# Designing an antibody Fv against an FHA domain-containing protein

The target was an FHA domain-containing protein from Actinoplanes: MNDQFRSPGGAPTTRPNPGATLRPIGTGESFELVVNEPLKLGRGSDNPKISRMLSPFTDVGREHALVILDNSGCVVVTDLDAANGTWVGGERMTSRSSRTVRLPAKLRLGKECFLTLVENPVGPVTDAS

The starting Fv, with heavy (HC) and light (LC) chains each numbered sequentially, was: VH: EVQLQESGPSLVKPSQTLSLTCSVTGDSIRYDGWSWIRKFPGNKLEYMGYIDYLGRAFYHPSLKSRISITRDTSKNQYYLQLNSVTTEDTATYYCARFGGAYWGQGTSVTVSS VL: DIVLTQSPATLSVTPGDSVSLSCRASQSIRERLHWYQQKSHESPRLLIKYTDSSESGIPSRFSGSGSGTDFTLSINSVETEDFGMYFCQQSRYFPRTFGGGTKLEIK

This is the structural model for those sequences.
């Protein structure tokens, strides 16, 4: 794993590959985050499970928020000027702002879309089979 | 709709720097990720790296000592620099949006004396 | 780096045949496997993302399956416009990597 020898923007490290999962409340579904890869949260998400899950929420934008898991295991949440707001821990984000959160964290997109971000369990973080 | 177009030289001499521009129309580059990918003779594809919406660049380890990816959101462009090229850098270079749904047409670059 | 091994390297078929293209990963990449088509003098075209989700505008004759390390792109009733190169690409680990490709050609 070449990324185990180097972190973006810094000296080589042997940091464990951090993992995190996005979990919609009340569905039993989960969506893995990949370190340093942006995940768009919205009805227009590139992840088909995310876009399908969010399609019923009329107050969630097509491009509502971005999340990115960093090398420290935190998640950067960015609001994309969502008309109905992005909430982190119950606090509404300023339009187009970013916040770094430690896991676990709770998000709300618009009025009724509740999501949690949790750290992956210790062990086989790359294959849950 | 979203369109990407590569521009830059088609011929570069060994030891020089290859500089390419990707011009994006139809959407802002500010809130997405943007990649450079190349295809060698013989149909081998290499994901060279990308720049994310926070302005952080991530590079293939074999290229890290000589590659730079940057962006200019005011021009809606992002850039590739590849230093110290050799004939092994001869390839077709593509810019692409991170999700892989939108690619430029590609630009053929030959490194030869 | 994750190595993706595509087989066969070349697949010769008659239009109307149904075919399967294989992609095997050197370690589990879960569902993060994507398929591209590239015809001569064209840029790659995303067909299937996340193993089995068709990109918008892709004909229904293309489908994907698999998980973990073994993945398949299926083309039901190959059409003349389908001939070209097919690449798999993984996005579970950095750097993202491509397979070596399968050439689909007319018999």
């Amino acid at each position: 794993m070449n990324d185990q020898f180097r972190s973006p923007g810094g000296a080589p490290t042997t940091r464990p590959n951090p993992g995190a999962t996005l979990r919609p409340i009340g569905t039993g579904e989960s969506f893995e985050l990949v370190v340093n890869e942006p995940l768009k949260l919205g009805r227009g998400s590139d992840n088909p499970k995310i876009s399908r899950m969010l399609s019923p929420f009329t107050d969630v934008g097509r491009e509502h928020a971005l999340v990115i898991l960093d090398n420290s295991g935190c998640v950067v949440v960015t609001d994309l000027d969502a008309a109905n707001g992005t909430w982190v821990g119950g606090e509404r984000m300023t339009s187009r702002s970013s916040r770094t959160v430690r896991l676990p964290a709770k998000l709300r997109l618009g009025k009724e879309c509740f999501l949690t971000l949790v750290e992956n369990p210790v062990g086989p973080v790359t294959d849950a089979s | 709709e979203v369109q990407l177009q590569e521009s830059g030289p088609s011929l570069v001499k060994p030891s020089q720097t290859l500089s390419l521009t990707c011009s994006v129309t139809g959407d802002s580059i500010r809130y997405d990720g943007w990649s450079w990918i190349r295809k060698f003779p013989g149909n081998k594809l290499e994901y060279m790296g990308y720049i994310d919406y926070l302005g952080r660049a991530f590079y293939h380890p074999s290229l890290k000592s000589r590659i730079s990816i940057t962006r200019d959101t005011s021009k809606n462009q992002y850039y590739l620099q590849l230093n110290s090229v050799t004939t092994e850098d001869t390839a077709t270079y593509y810019c692409a949006r991170f999700g892989g749904a939108y690619w430029g047409q590609g630009t053929s670059v030959t490194v030869s004396s | 780096d994750i190595v993706l091994t595509q087989s066969p390297a070349t697949l010769s078929v008659t239009p109307g045949d149904s075919v399967s293209l294989s992609c095997r990963a050197s370690q589990s990449i879960r569902e993060r496997l994507h398929w591209y088509q590239q015809k001569s003098h064209e840029s790659p075209r995303l067909l299937i993302k996340y193993t089995d989700s068709s990109e918008s505008g892709i004909p229904s004759r293309f489908s994907g399956s698999g998980s973990g390390t073994d993945f398949t792109l299926s083309i039901n009733s190959v059409e003349t416009e389908d001939f070209g190169m097919y690449f798999c690409q993984q996005s579970r680990y950095f750097p993202r990597t491509f397979g070596g490709g399968t050439k689909l050609e007319i018999k």

All structures and binding effects reported here are computed predictions, not measurements.

## Step 1: LC R30G

The predicted effect of LC R30G, in CDR-L1, was to leave target engagement comparable to that of the running best, the starting design, which was retained. LC Arg30 had rested against target Glu32 and formed a salt bridge with it. Glycine did neither, but the pose shifted and LC Arg32 gained a salt bridge to target Glu37, which may have compensated.

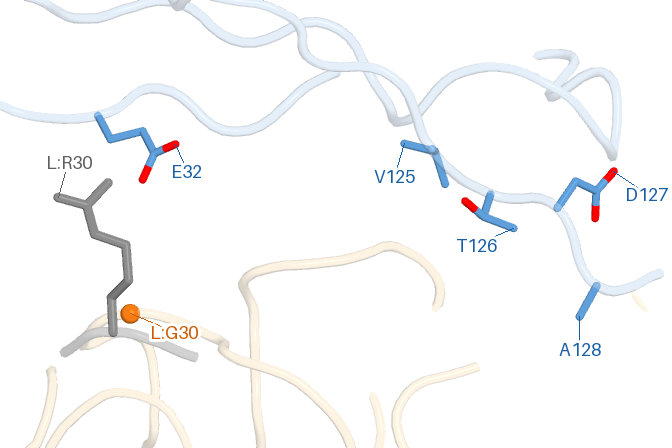
LC R30G near target Glu32 and Asp127, with the old side chain gray, the new one orange and target residues blue. Only one of the repeated predictions is pictured each time, with dashes for its possible hydrogen bonds; the text counts only contacts that most of the models share.

## Step 2: LC R32G

With LC R32G, also in CDR-L1, the modelled association deteriorated sharply. LC Arg32 had hydrogen-bonded to the backbone of target Glu32 and lain against target Val34. Arginine suits this double job, having a polar tip on a long nonpolar stem. The variant could not be placed reliably on the target, suggesting that this side chain helped anchor the complex.

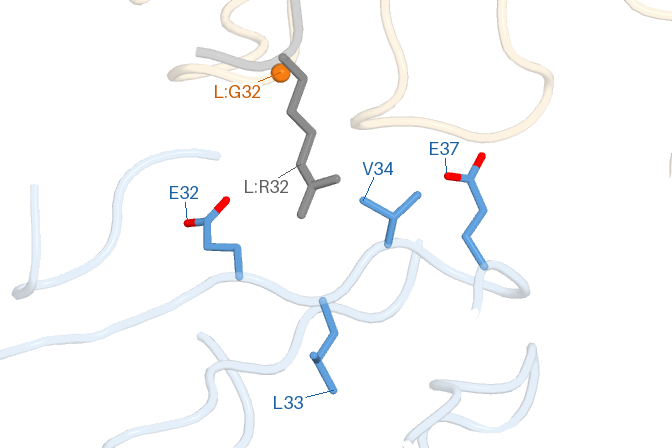
LC R32G with target Glu32, Val34 and Glu37.

## Step 3: LC Y50G

The predicted interface for LC Y50G, in CDR-L2, was much worse than that of the running best. The tyrosine had covered target Asn47 and Pro48, the latter in a helix, whereas glycine kept no lasting contact. Elsewhere, HC Leu54 reached target Val76, but HC Tyr53 lost its hydrogen bond to target Thr78. Aromatic rings stack well on proline, and uncovering that surface was probably costly.

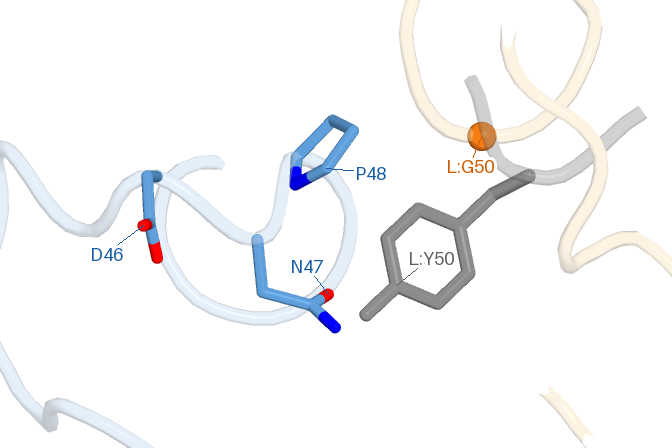
LC Y50G with target Asp46, Asn47 and Pro48.

## Step 4: LC R92E

Modelling LC R92E, in CDR-L3, suggested far poorer binding. LC Arg92 had pressed against target Glu32 and paired with its charge. No trustworthy pose emerged for the variant, so repulsion between the two glutamates was a plausible explanation rather than a modelled contact.

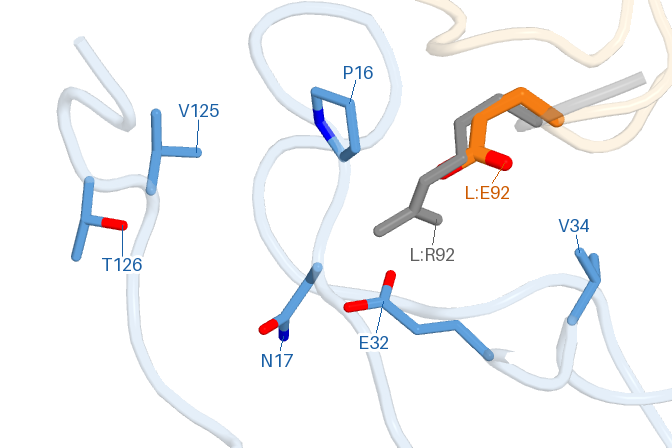
LC R92E with target Glu32 and Val34.

## Step 5: HC Y53H

The variant carrying HC Y53H, in CDR-H2, was predicted to be a stronger binder and became the running best. Tyrosine had contacted target Pro38 and the strand residues Leu66 and Thr78, hydrogen-bonding to the threonine. Histidine kept all of these and added target Ile68, while the pose shifted and HC Leu54 met target Val76. The smaller ring may have let the loop settle more closely on this largely nonpolar patch.

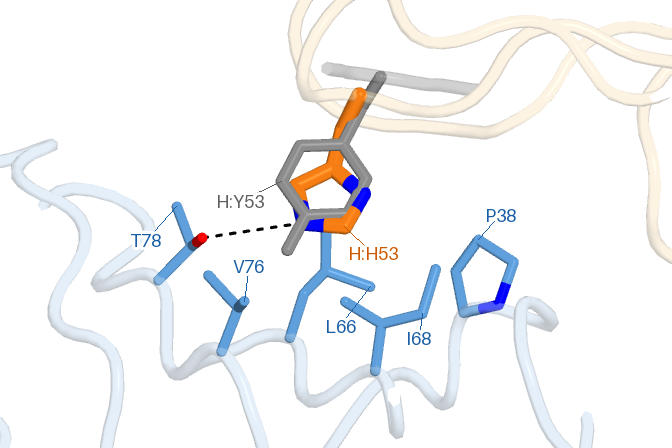
HC Y53H with target Pro38, Leu66, Ile68, Val76 and Thr78.

## Step 6: HC F58I

With HC F58I, in CDR-H2, the design was predicted to rank alongside the running best and was not kept. Isoleucine lay against target Asn36 as phenylalanine had, so this contact apparently needed no ring. Elsewhere, LC Lys49 reached target Pro48, LC Tyr50 hydrogen-bonded to target Asn47, and HC Asp27 moved away from the like-charged target Glu63, all without net benefit.

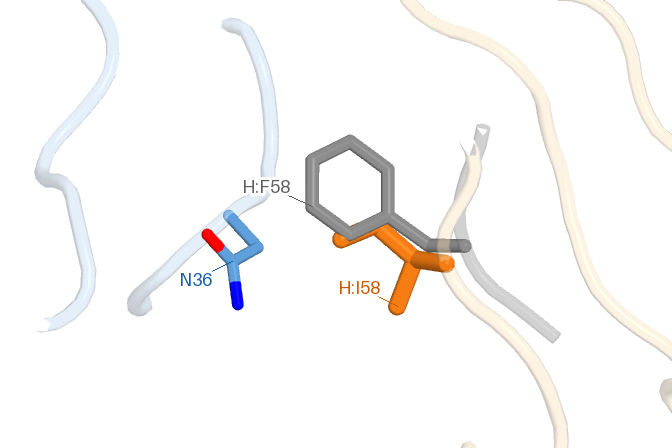
HC F58I beside target Asn36.

## Step 7: LC Y50M and LC S91R

Together, LC Y50M in CDR-L2 and LC S91R in CDR-L3 left predicted engagement about level, and neither was kept. Methionine held target Pro48 but gave up Asn47. LC Arg91, like the serine, only grazed target Val34 and Glu37. LC Arg32 gained a salt bridge to target Glu37, while HC Asp32 came near the like-charged target Asp46. Set against the glycine of step 3, this suggested that covering Pro48 mattered more than aromaticity, although the second mutation could have masked a loss.

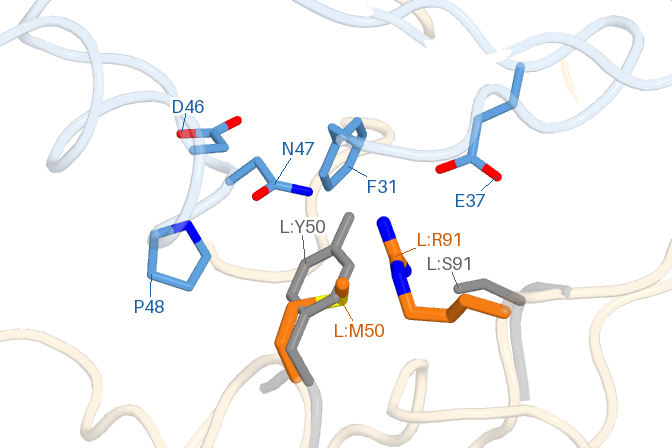
LC Y50M and LC S91R with target Glu37, Asn47 and Pro48.

## Step 8: HC F58L

With HC F58L, the modelled association seemed to hold, and the running best stayed. Leucine took over the contact with target Asn36. Three bulky nonpolar side chains had now performed alike here, suggesting that exact shape mattered little.

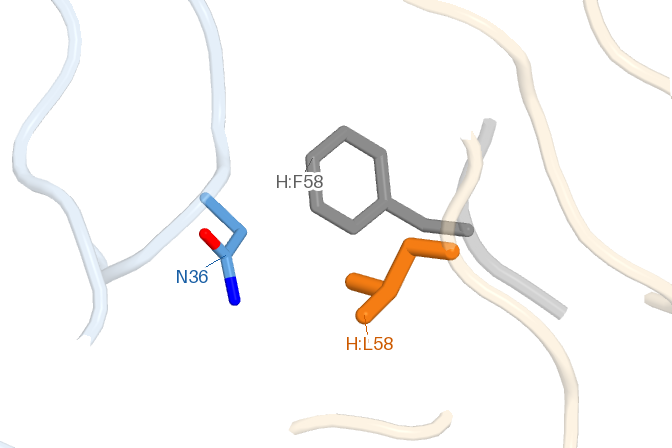
HC F58L beside target Asn36.

## Step 9: HC F98T and LC E31D

The predicted interface for HC F98T in CDR-H3 with LC E31D in CDR-L1 was worse than that of the running best. HC Phe98 had spanned target Glu37 and Pro38, whereas threonine only brushed Glu37. LC Glu31 had made no lasting contact, and the shorter aspartate formed a salt bridge with target Lys49. The pose shifted, and LC Arg30 stopped resting on target Asp127. The new charge pair may have been too little to offset the lost packing, but the mutations were not tested separately.

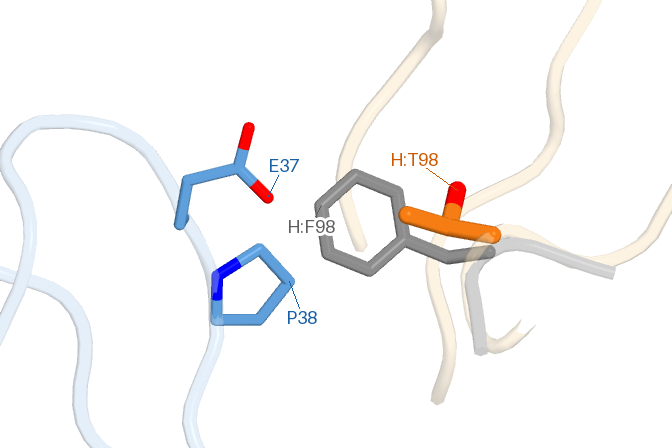
HC F98T with target Glu37 and Pro38.

## Step 10: LC R30G

Modelling LC R30G again, now alongside HC His53, suggested essentially unchanged binding, and it was not kept. Here the arginine had formed salt bridges with target Glu32 and Asp127 and leaned on the latter. Glycine lost these contacts with nothing gained elsewhere. Salt bridges exposed to water often contribute little, which may explain why this residue seemed dispensable in both backgrounds.

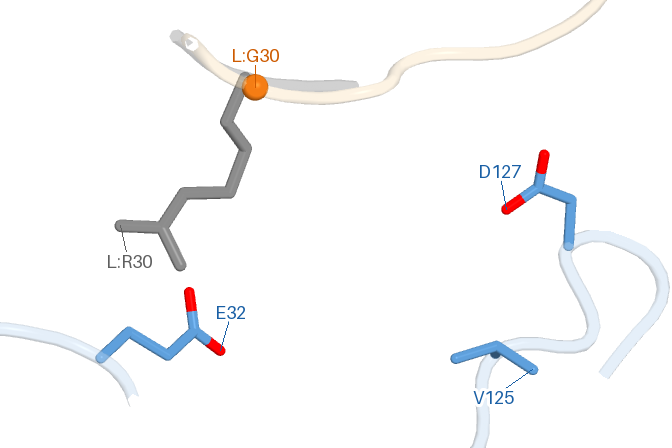
LC R30G with target Glu32, Val125 and Asp127.

## Step 11: HC Y50H and LC R92I

The variant combining HC Y50H in CDR-H2 and LC R92I in CDR-L3 was predicted to be a much weaker binder. HC Tyr50 had lain against target Asn36 and hydrogen-bonded to its backbone, but the shorter histidine hardly reached it. LC Ile92 lost the arginine's packing and salt bridge with target Glu32 and merely skimmed Val34. The pose shifted, and LC Arg32 came off target Val34. Either mutation could have been responsible, though both variants lacking LC Arg92 had now fared poorly.

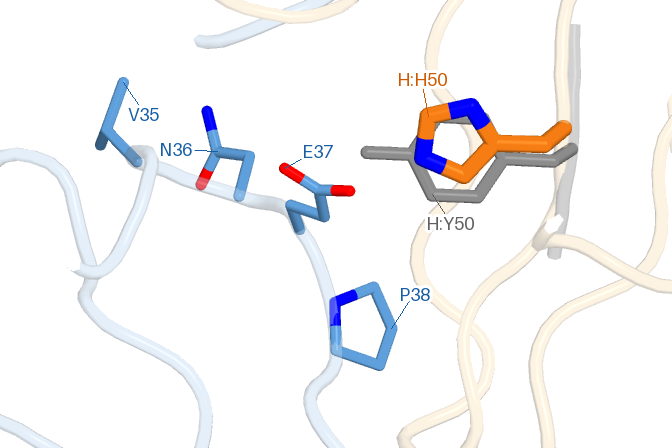
HC Y50H with target Val35, Asn36, Glu37 and Pro38.

## Step 12: HC G99S and LC R30G

With HC G99S in CDR-H3 and LC R30G, the design was predicted to rank above the running best, and both mutations were carried forward. HC Gly99 had only just reached target Asp46, whereas serine sat against it. LC Gly30 again gave up target Glu32 and Asp127. Since LC R30G alone had been neutral in this background, the gain probably came from serine, whose small polar side chain could fill a gap beside an acidic loop residue.

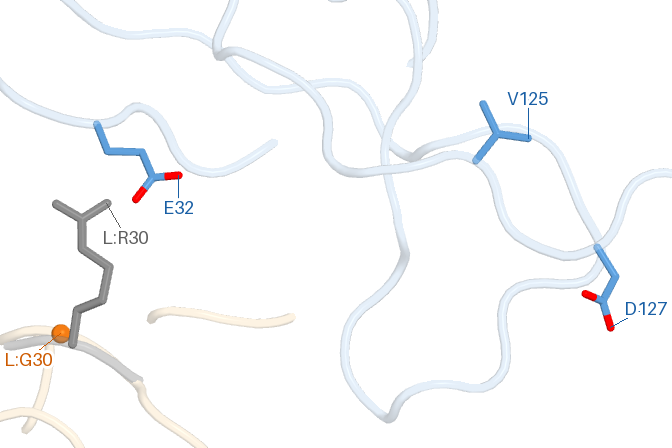
LC R30G with target Glu32, Val125 and Asp127.

## Step 13: HC R56D and LC F94E

HC R56D in CDR-H2 with LC F94E in CDR-L3 reduced predicted engagement. HC Arg56 had lightly touched target Asn36, Ile68 and Asp70, and aspartate made no lasting contact. LC Glu94 grazed target Val35, where phenylalanine had had no steady partner.

The pose shifted, and HC His53 lost its contact with target Pro38 and its hydrogen bond to Thr78. New salt bridges joined HC Arg97 to target Asp46 and LC Arg32 to target Glu37, and LC Lys49 hydrogen-bonded to the Asp46 backbone, yet these did not make up the loss. Adding negative charge near an acidic surface may have hurt, though neither mutation was isolated.

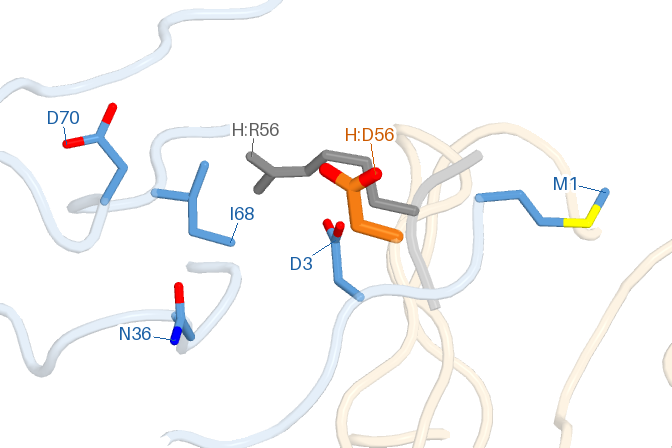
HC R56D with target Asn36, Ile68 and Asp70.

## Step 14: HC D52A and HC S99G

With HC D52A in CDR-H2 and HC S99G, the modelled association deteriorated greatly. HC Asp52 had contacted target Ile68, but alanine met Pro38 instead, and HC Gly99 let go of target Asp46. HC His53 lost target Pro38, and HC Leu54 lost target Val76. The three polar contacts gained in step 13 appeared again. Undoing the serine probably cost something, and alanine may have loosened CDR-H2, but their shares were uncertain.

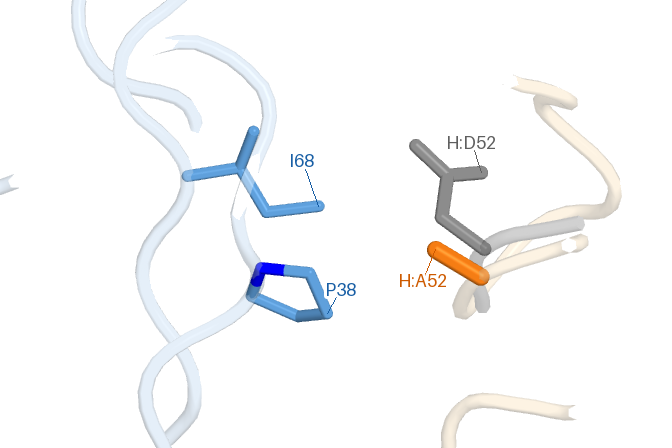
HC D52A with target Pro38 and Ile68.

## Step 15: HC D52T

The predicted interface for HC D52T was better than that of the running best, and the mutation was carried forward. Threonine contacted target Ile68 as aspartate had, and HC His53 lost target Pro38, so the contacts alone did not explain the gain. A neutral side chain with a methyl group may suit isoleucine better than a carboxylate does, while retaining the reach that alanine lacked.

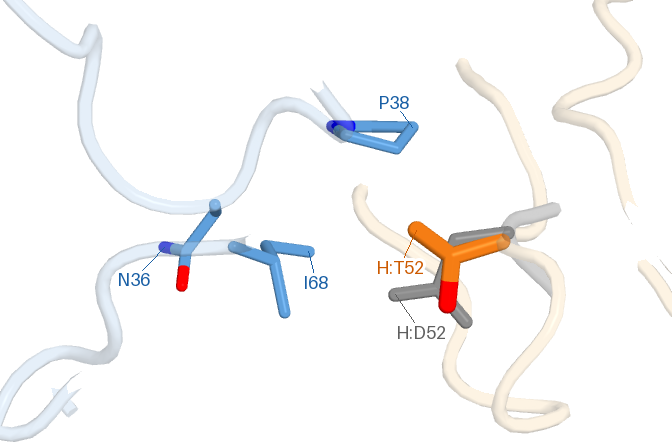
HC D52T with target Asn36, Pro38 and Ile68.

## Step 16: HC Y31F and HC D32E

Modelling HC Y31F with HC D32E, both in CDR-H1, suggested about the same binding, and neither was kept. Phenylalanine preserved the tyrosine's contacts with target Leu80 and Arg96 and added Thr78. Glutamate preserved the salt bridge to target Lys40 but approached the like-charged target Glu63. Extra packing and repulsion may have cancelled, or both may have been minor.

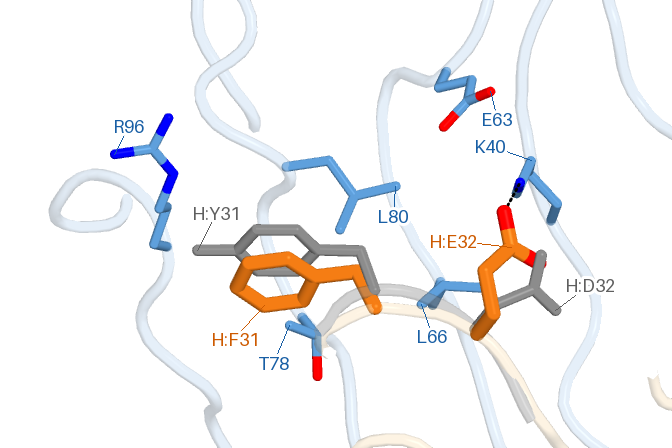
HC Y31F and HC D32E with target Lys40, Glu63, Thr78, Leu80 and Arg96.

## The final design

The best design came from step 15 and carried HC D52T, HC Y53H, HC G99S and LC R30G. It was predicted to bind far better than the start, with a confidently modelled interface.

Final sequence: VH: EVQLQESGPSLVKPSQTLSLTCSVTGDSIRYDGWSWIRKFPGNKLEYMGYITHLGRAFYHPSLKSRISITRDTSKNQYYLQLNSVTTEDTATYYCARFSGAYWGQGTSVTVSS VL: DIVLTQSPATLSVTPGDSVSLSCRASQSIGERLHWYQQKSHESPRLLIKYTDSSESGIPSRFSGSGSGTDFTLSINSVETEDFGMYFCQQSRYFPRTFGGGTKLEIK

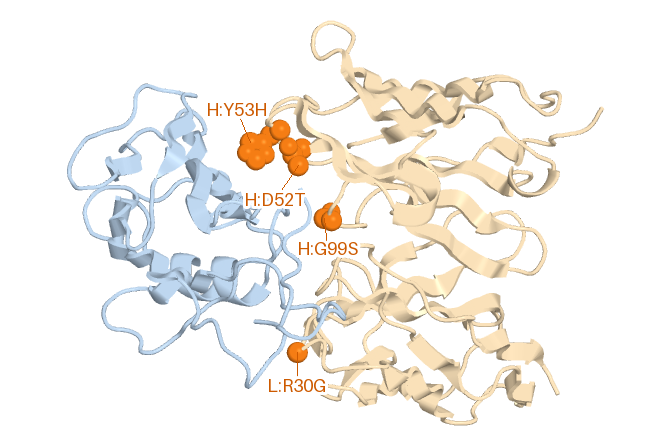
The final complex, with the target pale blue, the binder pale orange and side chains that differ from the start as orange spheres.

## What this target wants from a binder

The predictions favored compact, largely uncharged side chains against the target strands bearing Leu66, Ile68, Val76 and Thr78, supplied by HC Thr52, His53 and Leu54. They also favored a small polar residue, HC Ser99, against target Asp46.

On the light chain, they favored Arg32 at target Glu32 and Val34, and a sizeable side chain at position 50 covering target Pro48. LC Arg92 also appeared worth keeping, although it was not among the final model's main contacts. HC Tyr50 at target Asn36 and HC Phe98 at target Glu37 and Pro38 were supported only by paired mutations. HC Tyr31 on target Leu80 and Arg96 completed the interface, along with salt bridges from HC Asp32 to target Lys40 and from LC Arg96 to target Glu37, the latter untested.

LC position 30 needed no side chain, and HC position 58 accepted each bulky nonpolar residue tried. The predictions argued against glycine at LC positions 32 and 50, against an acid at LC position 92, and, less firmly, against trading close packing for extra salt bridges.